User: The target is a SWIM-type domain-containing protein: MQGSNEQLKRICDKIRRDKGLGRGTTAKLSALFGDRATRALEAVRRRKVKKYVYQPSGRERWVVVGRSREYMVLPDAEYCTCEDFYFQVVNGVVPHCYHILAQKIAEALKGYDLIREDDSMYEFLSKEW

The starting nanobody, numbered sequentially, is: QVQLVESGGGSVQAGGSLRLSCAASGSTSNILLLGWFRQAPGKEREGVAALILLSGRIYYANSVKGRFTVSLDNAKNTVYLQMNSLKPEDTALYYCAAYSLVTTSNGRRVVKTYWGQGTQVTVSA

The two are predicted to dock like this:
């Protein structure tokens, strides 16, 4: 668990320095996280990672768009609203759900959509998470 | 800063029902998730059910779907676990958990997990 978190941080730092996602880095992600890395990379490629910035509060929320719903990620807390997080990540069975992986990779690549919304919309939009 | 007190545990025969309560007090305004875990002797602690407070979504472990129901009384800051059709396999110490967003001294926001002391549920054949 802890080893894979440190390796993910190093991978993301390399992505930031390279300003891209090389094949060696992709292979290392897949070796560390398996299918969840594949799902995360696909989500980033398909622009499913969104960063919402609410005004005037300045509140920021990361969202990963899934097949039928949206998932909120708090990256510093390594928290996600998905079922995989609660049953697998919290219990230490896996180090991250694919939504957290996708957010970290997208942030490092700058491969996300930035969406500005009014604070009045936060209550309504958060119901989807 | 969050205190959780479980109640409602006890002994019942298979097929019976129990209702667990978890009263939250203290700094409750930043709770993201309230949930139930259980631990049987000699086994790992496992998630039972969770309520995502902001959205109202509820997740259940497959082993309890259709038998257990989570509800919330906002006025009392109390989450309930209604357990129906209980089986001997449900015997465990049940814990309430709260995942709360807290701000560290350097302004960083992190999730802190608070646990109750647990309440025993025993289901006899």
């Amino acid at each position: 668990m802890q080893g894979s978190n440190e390796q993910l941080k190093r991978i993301c730092d390399k992505i930031r320095r390279d300003k891209g996602l090389g094949r060696g880095t992709t292979a290392k992600l897949s070796a560390l996280f398996g299918d969840r890395a594949t799902r995360a990379l696909e989500a980033v490629r398909r622009r499913k990672v969104k960063k919402y910035v609410y005004q005037p509060s300045g509140r920021e929320r990361w969202v990963v768009v899934g097949r039928s719903r949206e998932y909120m990620v708090l990256p510093d807390a390594e928290y996600c609203t998905c079922e995989d997080f609660y049953f697998q990540v919290v219990n230490g069975v896996v180090p991250h759900c694919y939504h957290i992986l996708a957010q970290k990779i997208a942030e490092a690549l700058k491969g996300y959509d930035l969406i500005r919304e009014d604070d009045s919309m936060y209550e309504f939009l958060s119901k989807e998470w | 800063q969050v205190q959780l007190v479980e109640s409602g545990g006890g002994s019942v025969q298979a097929g019976g029902s129990l209702r667990l309560s978890c009263a939250a007090s203290g700094s409750t305004s930043n709770i993201l998730l309230l949930g139930w875990f259980r631990q049987a002797p000699g086994k790992e602690r496992e998630g039972v059910a969770a309520l995502i407070l902001l959205s109202g979504r509820i997740y259940y472990a497959n082993s309890v779907k259709g038998r257990f129901t989570v509800s919330l009384d906002n006025a009392k800051n109390t989450v309930y676990l209604q357990m129906n059709s209980l089986k001997p396999e449900d015997t465990a110490l049940y814990y309430c958990a709260a995942y709360s967003l807290v701000t560290t001294s350097n302004g960083r926001r992190v999730v802190k997990t608070y646990w109750g002391q647990g309440t025993q549920v025993t289901v006899s054949a």

Reply: All structures and binding effects here are computed predictions that only experiments could confirm.

User: The first step is Ile52Ser in the binder's CDR2, where isoleucine grazes target Tyr79 and Thr81. What happens?

Reply: The variant is far superior by the score and becomes the best design so far. Ser52 hydrogen-bonds to target Tyr79, and in a shifted pose binder Arg45 bonds to the backbone of target Asn91. A small polar side chain probably suits Tyr79 better than a branched hydrocarbon.

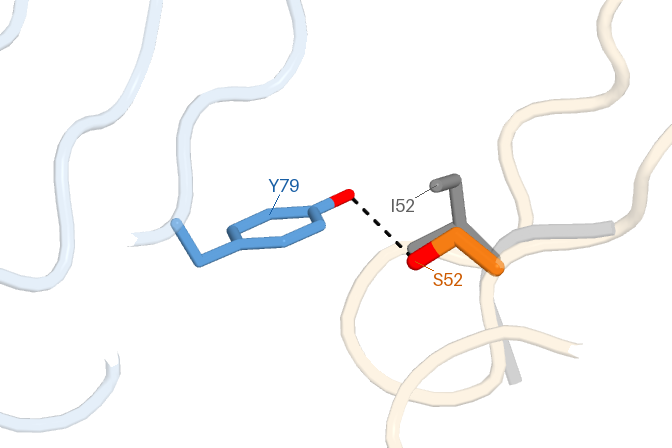
Ile52Ser beside target Tyr79, with the old binder laid onto the new pose, the old side chain gray, the new orange and the target blue. In every panel, a dashed line is a polar contact in that particular model; the text counts only contacts that most of the models share.

User: Building on Ser52, what about Leu32Trp/Arg57Trp/Tyr59Phe? CDR1's Leu32 brushes target Ala77. CDR2's Arg57 and Tyr59 hydrogen-bond to target Thr81's backbone, and the tyrosine also meets Glu83, Tyr86 and Phe87.

Reply: This is a far poorer predicted binder. No reliable pose emerges, so added bulk and lost hydrogen bonds are only possible causes.

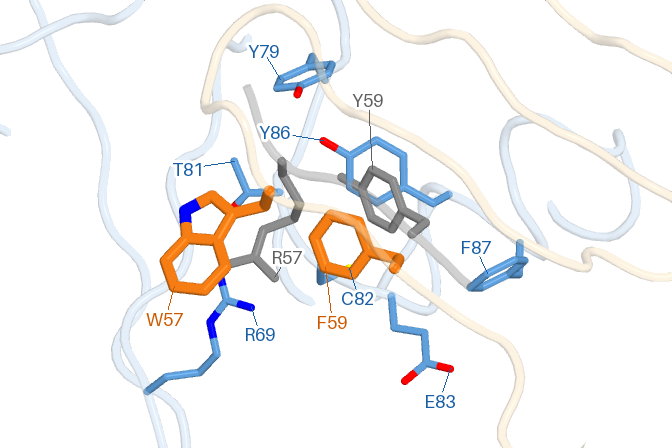
Tyr59Phe and Arg57Trp near target Arg69, Thr81 and Phe87.

User: And Ser52Asn/Ser55Asp/Arg57Ser in CDR2? Both serines hydrogen-bond to target Tyr79, while Arg57 sits near the like-charged target Arg69.

Reply: It is inferior by the score. Asn52 keeps the Tyr79 bond, while Asp55 forms a salt bridge and Ser57 a hydrogen bond with target Arg69. However, the pose shifts, and lost contacts with target Glu78, Val90 and Asn91 may outweigh the improved charge pairing.

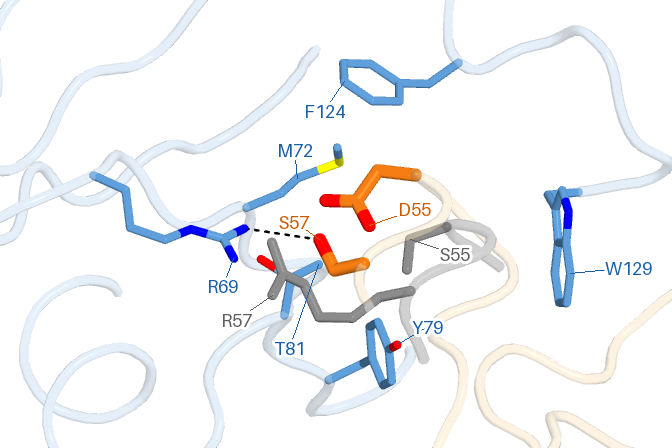
Arg57Ser and Ser55Asp with target Arg69, Tyr79 and Thr81.

User: What does Arg57Gln do alone, replacing the arginine beside target Arg69 and Thr81?

Reply: It gives a poorer predicted binder. Gln57 touches Arg69 but loses the Thr81 bond, and the pose moves, costing binder Arg45 its bonds to target Asn91. Relieving the repulsion apparently does not cover those losses.

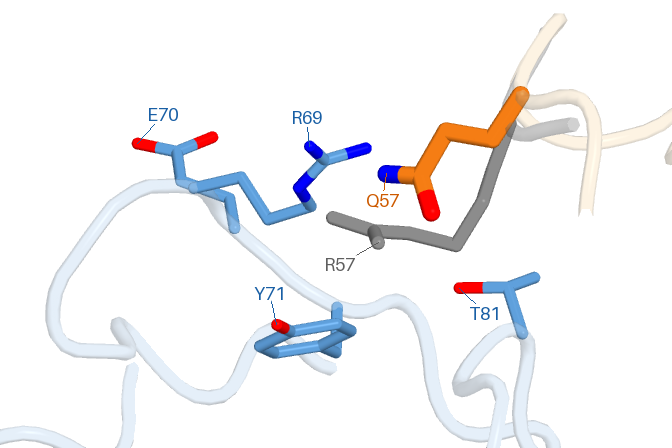
Arg57Gln near target Arg69 and Thr81, with the old binder laid onto the new pose.

User: How about Tyr99Leu/Val110Ala/Val111Ser in CDR3? Tyr99 hydrogen-bonds to the backbone of target Ala77 and Glu78 and lies against Phe85 and Val90. Val110 has no lasting contact, and Val111 touches Ala77 and Glu78.

Reply: By the score, it is inferior. Leu99 contacts target Tyr79 and Phe85, Ala110 grazes Asp76, and Ser111 bonds to Ala77's backbone. Losing the tyrosine's hydrogen bonds may matter, though this step does not isolate that.

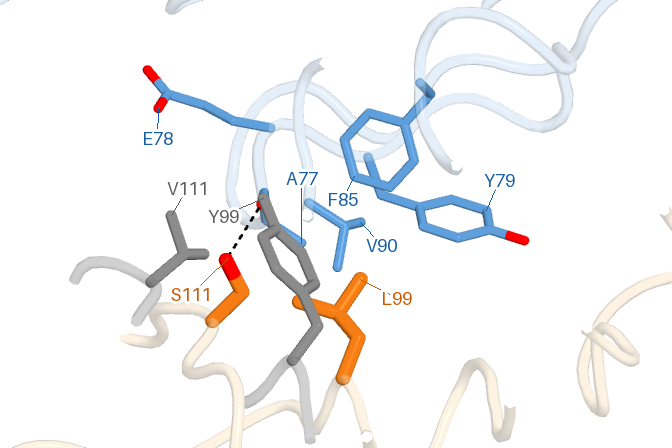
Tyr99Leu and Val111Ser with target Ala77, Glu78 and Phe85.

User: What if Tyr99Arg alone replaces that backbone-bonding tyrosine?

Reply: The result is a far poorer predicted binder, with no dependable pose. A flexible, charged chain probably substitutes badly for a ring beside the nonpolar target Phe85 and Val90.

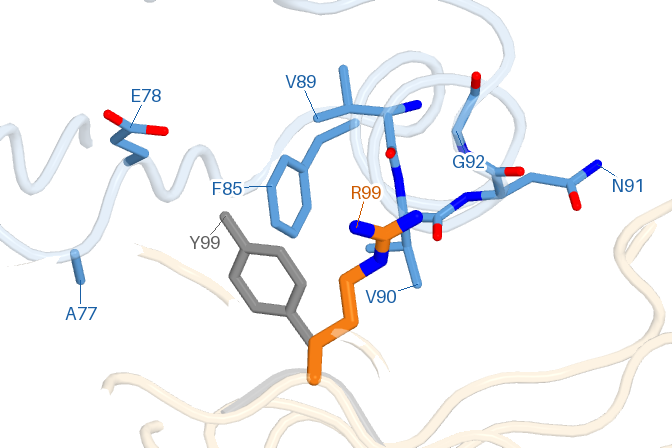
Tyr99Arg laid onto the earlier design's pose, near target Phe85 and Val90.

User: CDR1's Leu33 rests against target Tyr86. How does Leu33Thr fare?

Reply: It is far inferior by the score and cannot be placed with confidence. Threonine is shorter and more polar, so it may cover the aromatic ring poorly.

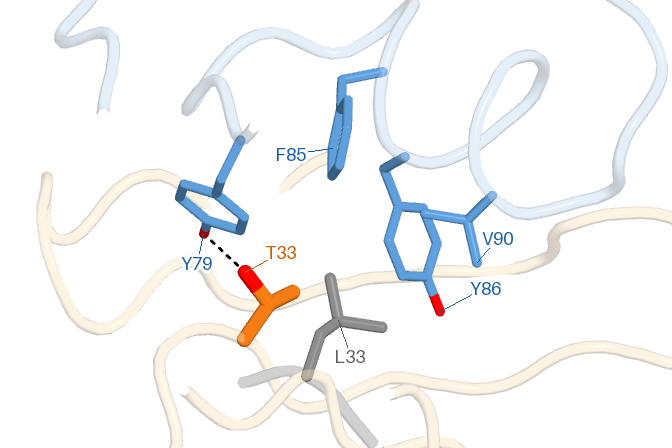
Leu33Thr with target Tyr79, Phe85 and Tyr86.

User: Next is Asn30Gly, at a CDR1 position with no stable target contact.

Reply: This is a better predicted binder and becomes the best design so far. Gly30 makes no stable contact either, and some contacts elsewhere disappear, so the interface does not explain the gain. Glycine might ease the loop's conformation.

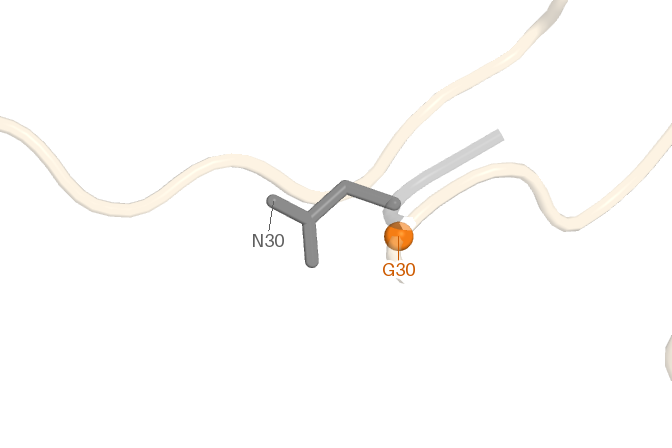
Asn30Gly, with no target residue close enough to draw.

User: With Gly30 and Ser52 in place, what about Leu101Met, where CDR3 touches target Ala77?

Reply: The two designs are about level by the score, so leucine stays. Met101 touches the same alanine, suggesting that either nonpolar chain serves.

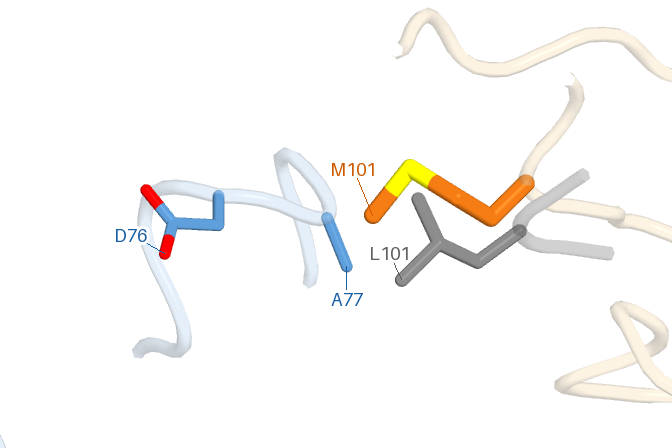
Leu101Met beside target Asp76 and Ala77.

User: CDR2's Ala50 sits against target Tyr86. What comes of Ala50Trp?

Reply: It makes a far poorer predicted binder. Trp50 bonds to Tyr86's backbone and reaches target Phe87 and Val90, but the binder's framework residues Trp36, Phe37 and Ala49 lose their contacts with Tyr86. The large ring seems to gain contacts at its neighbors' expense.

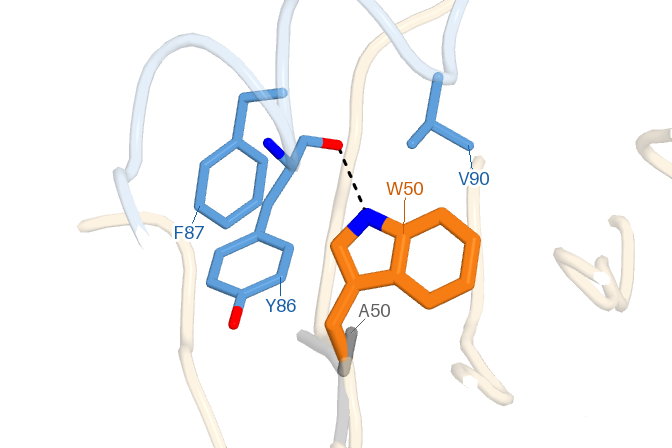
Ala50Trp with target Tyr86, Phe87 and Val90.

User: And Ser55Asp/Arg57Thr/Val111Thr? Ser55 now skims target Tyr79 and Thr81, Arg57 bonds to Thr81 beside Arg69, and Val111 touches Ala77 and Glu78.

Reply: This variant is superior by the score and becomes the best design so far. Asp55 and Thr57 touch the target only lightly, and Thr111 keeps Ala77. The framework loses contacts with target Tyr86, but binder Phe37 gains Phe87, and the backbones of binder Ser29 and Ile31 bond to target Lys127. These gains and reduced repulsion near Arg69 may help, but no single change can be credited.

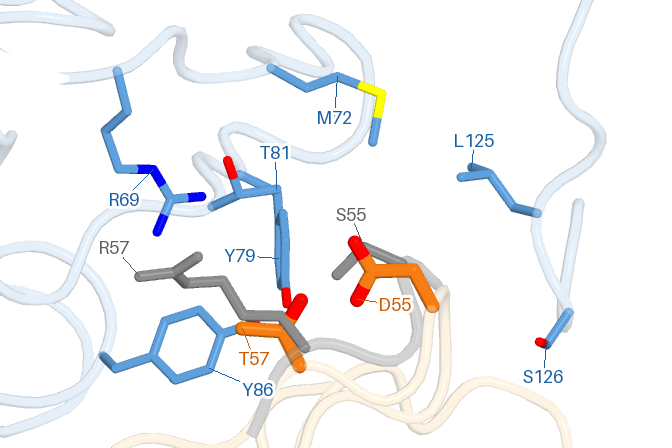
Arg57Thr and Ser55Asp near target Arg69, Thr81, Tyr86 and Ser126.

User: From that design, what does Tyr99Gly do? Tyr99 still bonds to target Ala77 and Glu78, and it contacts Tyr79, Phe85 and Val90.

Reply: By the score, it is far inferior. Gly99 holds no steady contact, the pose shifts, and the bonds to target Lys127 go. Removing the side chain likely removes an anchor.

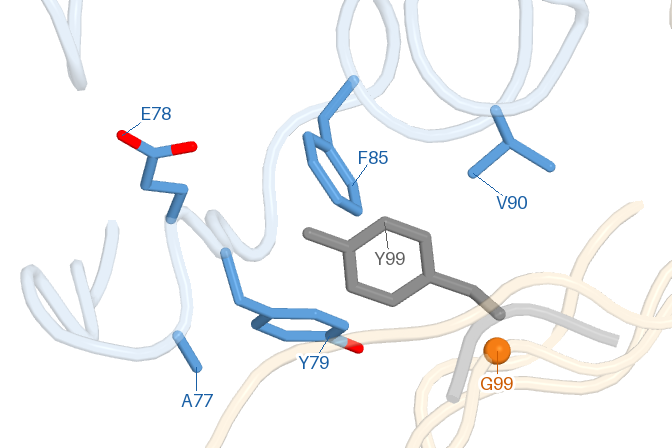
Tyr99Gly with target Ala77, Glu78, Tyr79 and Phe85.

User: What about Ala50Tyr, again at the alanine against target Tyr86?

Reply: It is a poorer predicted binder. Tyr50 touches Tyr86 and framework contacts with that residue return, but binder Leu33 and Ser52 lose theirs. As with tryptophan, bulk here appears to disturb the surrounding fit.

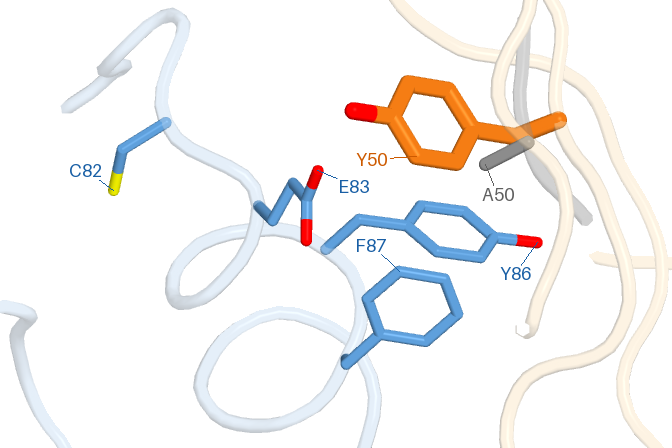
Ala50Tyr beside target Glu83, Tyr86 and Phe87.

User: Next is Ser29Arg/Ile31Gln/Leu54Asn. The CDR1 pair bond through their backbones to target Lys127. CDR2's Leu54 contacts target Tyr79, Leu125, Lys127 and Trp129 and shares a backbone hydrogen bond with Ser126.

Reply: The combination is far inferior by the score. Arg29 and Gln31 have no lasting contacts, and Asn54 meets target Met72 instead. Releasing the target's C-terminal loop is the likely cost, though each change's share is unknown.

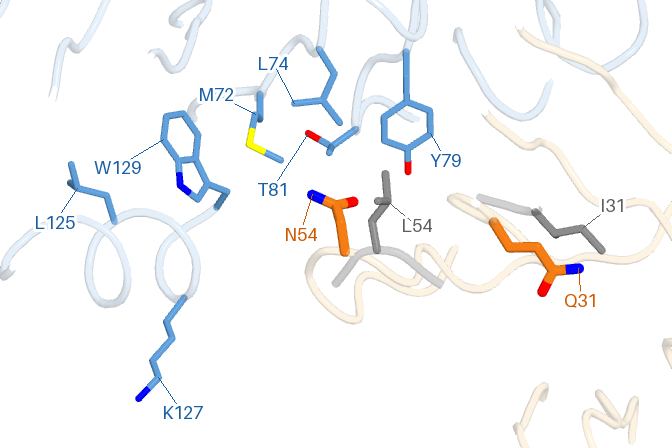
Leu54Asn and Ile31Gln with target Met72, Lys127 and Trp129.

User: Binder Leu33 now touches target Tyr79 and Tyr86. How does Leu33Tyr do?

Reply: A far poorer predicted binder results. Tyr33 keeps both contacts, adds target Phe85 and bonds to the backbones of Cys80 and Cys82, yet CDR1 loses its bonds to Lys127. Since threonine also fares badly, leucine's size and nonpolar character probably both matter.

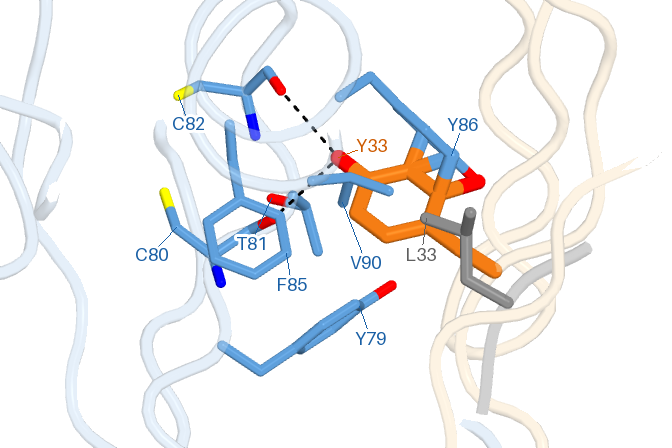
Leu33Tyr among target Tyr79, Cys80, Cys82 and Tyr86.

User: What about Tyr99Phe, which keeps the ring at the position bonding to target Ala77 and Glu78?

Reply: It is far inferior by the score. Phe99 retains the contacts with target Tyr79, Phe85 and Val90 but lacks the backbone bonds. Only the hydroxyl is removed, which strongly suggests that those bonds matter.

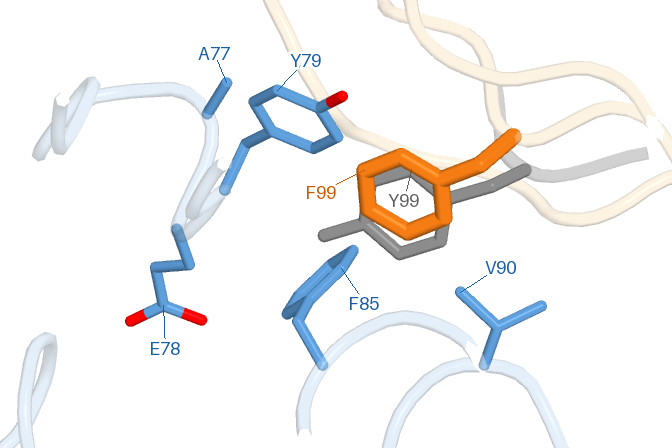
Tyr99Phe with target Ala77, Glu78, Phe85 and Val90.

User: And Tyr99His, putting a polar ring among those same target residues?

Reply: This too is a far poorer predicted binder. His99 keeps the ring contacts, but the bonds to target Ala77 and Glu78 vanish, as do bonds elsewhere to Ser126 and Lys127. Histidine is probably too short to reach where the hydroxyl does.

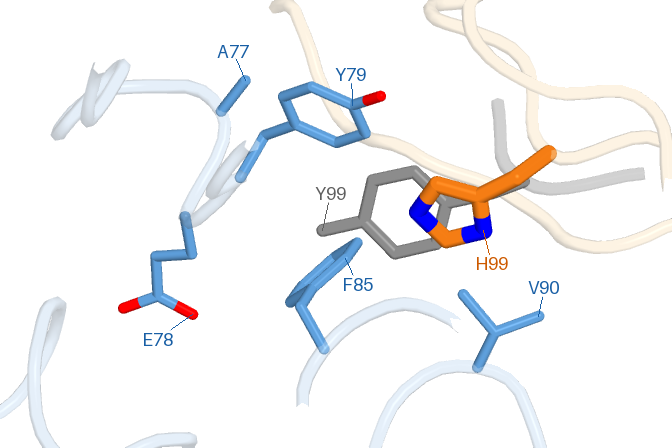
Tyr99His near target Ala77, Glu78 and Tyr79.

User: What happens with Tyr59Val? The tyrosine hydrogen-bonds to target Arg69 and Thr81 and contacts Cys82, Glu83, Tyr86 and Phe87.

Reply: It is a comparable predicted binder, and tyrosine stays. Val59 loses the hydrogen bonds but still meets Glu83, Tyr86 and Phe87, suggesting that packing is this position's main contribution.

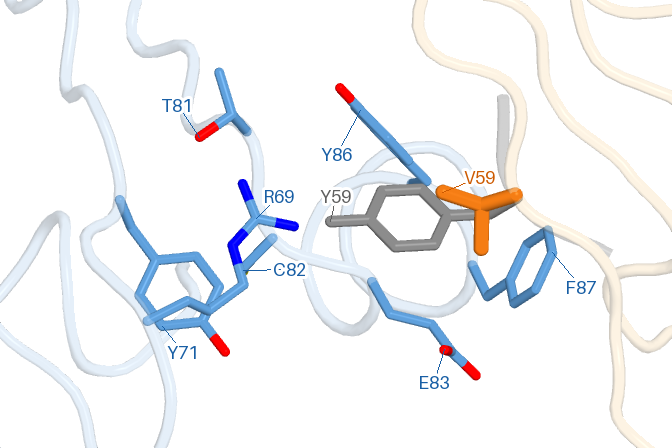
Tyr59Val with target Arg69, Glu83, Tyr86 and Phe87.

User: Which design is best overall?

Reply: The Asn30Gly/Ile52Ser/Ser55Asp/Arg57Thr/Val111Thr design, a far better predicted binder than the start, with a confidently modelled interface: QVQLVESGGGSVQAGGSLRLSCAASGSTSGILLLGWFRQAPGKEREGVAALSLLDGTIYYANSVKGRFTVSLDNAKNTVYLQMNSLKPEDTALYYCAAYSLVTTSNGRRVTKTYWGQGTQVTVSA

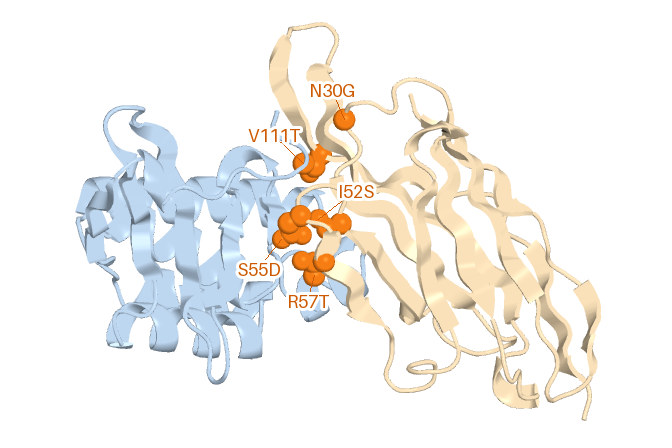
The final complex, with the target pale blue, the binder pale orange and side chains that differ from the start as orange spheres.

User: What does this target want from a binder?

Reply: The predictions favor a close fit around target Tyr79, Phe85, Tyr86, Phe87 and Val90, secured by well-placed hydrogen bonds. The clearest preference is tyrosine at binder position 99, which combines ring packing with bonds to the backbone of target Ala77 and Glu78. They also favor leucine at 33, a small residue at 50, a small polar one at 52, and a side chain that supplies packing at 59, where valine serves about as well as tyrosine.

Around that core, the favored design holds the target's C-terminal loop with Leu54 and the CDR1 backbone, and target Asn91 with framework Phe37, Arg45 and Trp115. Binder Gly30 helps for unclear reasons, while Asp55, Thr57 and Thr111 are supported only as a set.

The predictions argue against replacing binder Tyr99, putting large aromatics at 33 or 50, or shortening Leu33 to a polar residue. They also caution against judging a change by its own new contacts, which can come with losses elsewhere in the interface.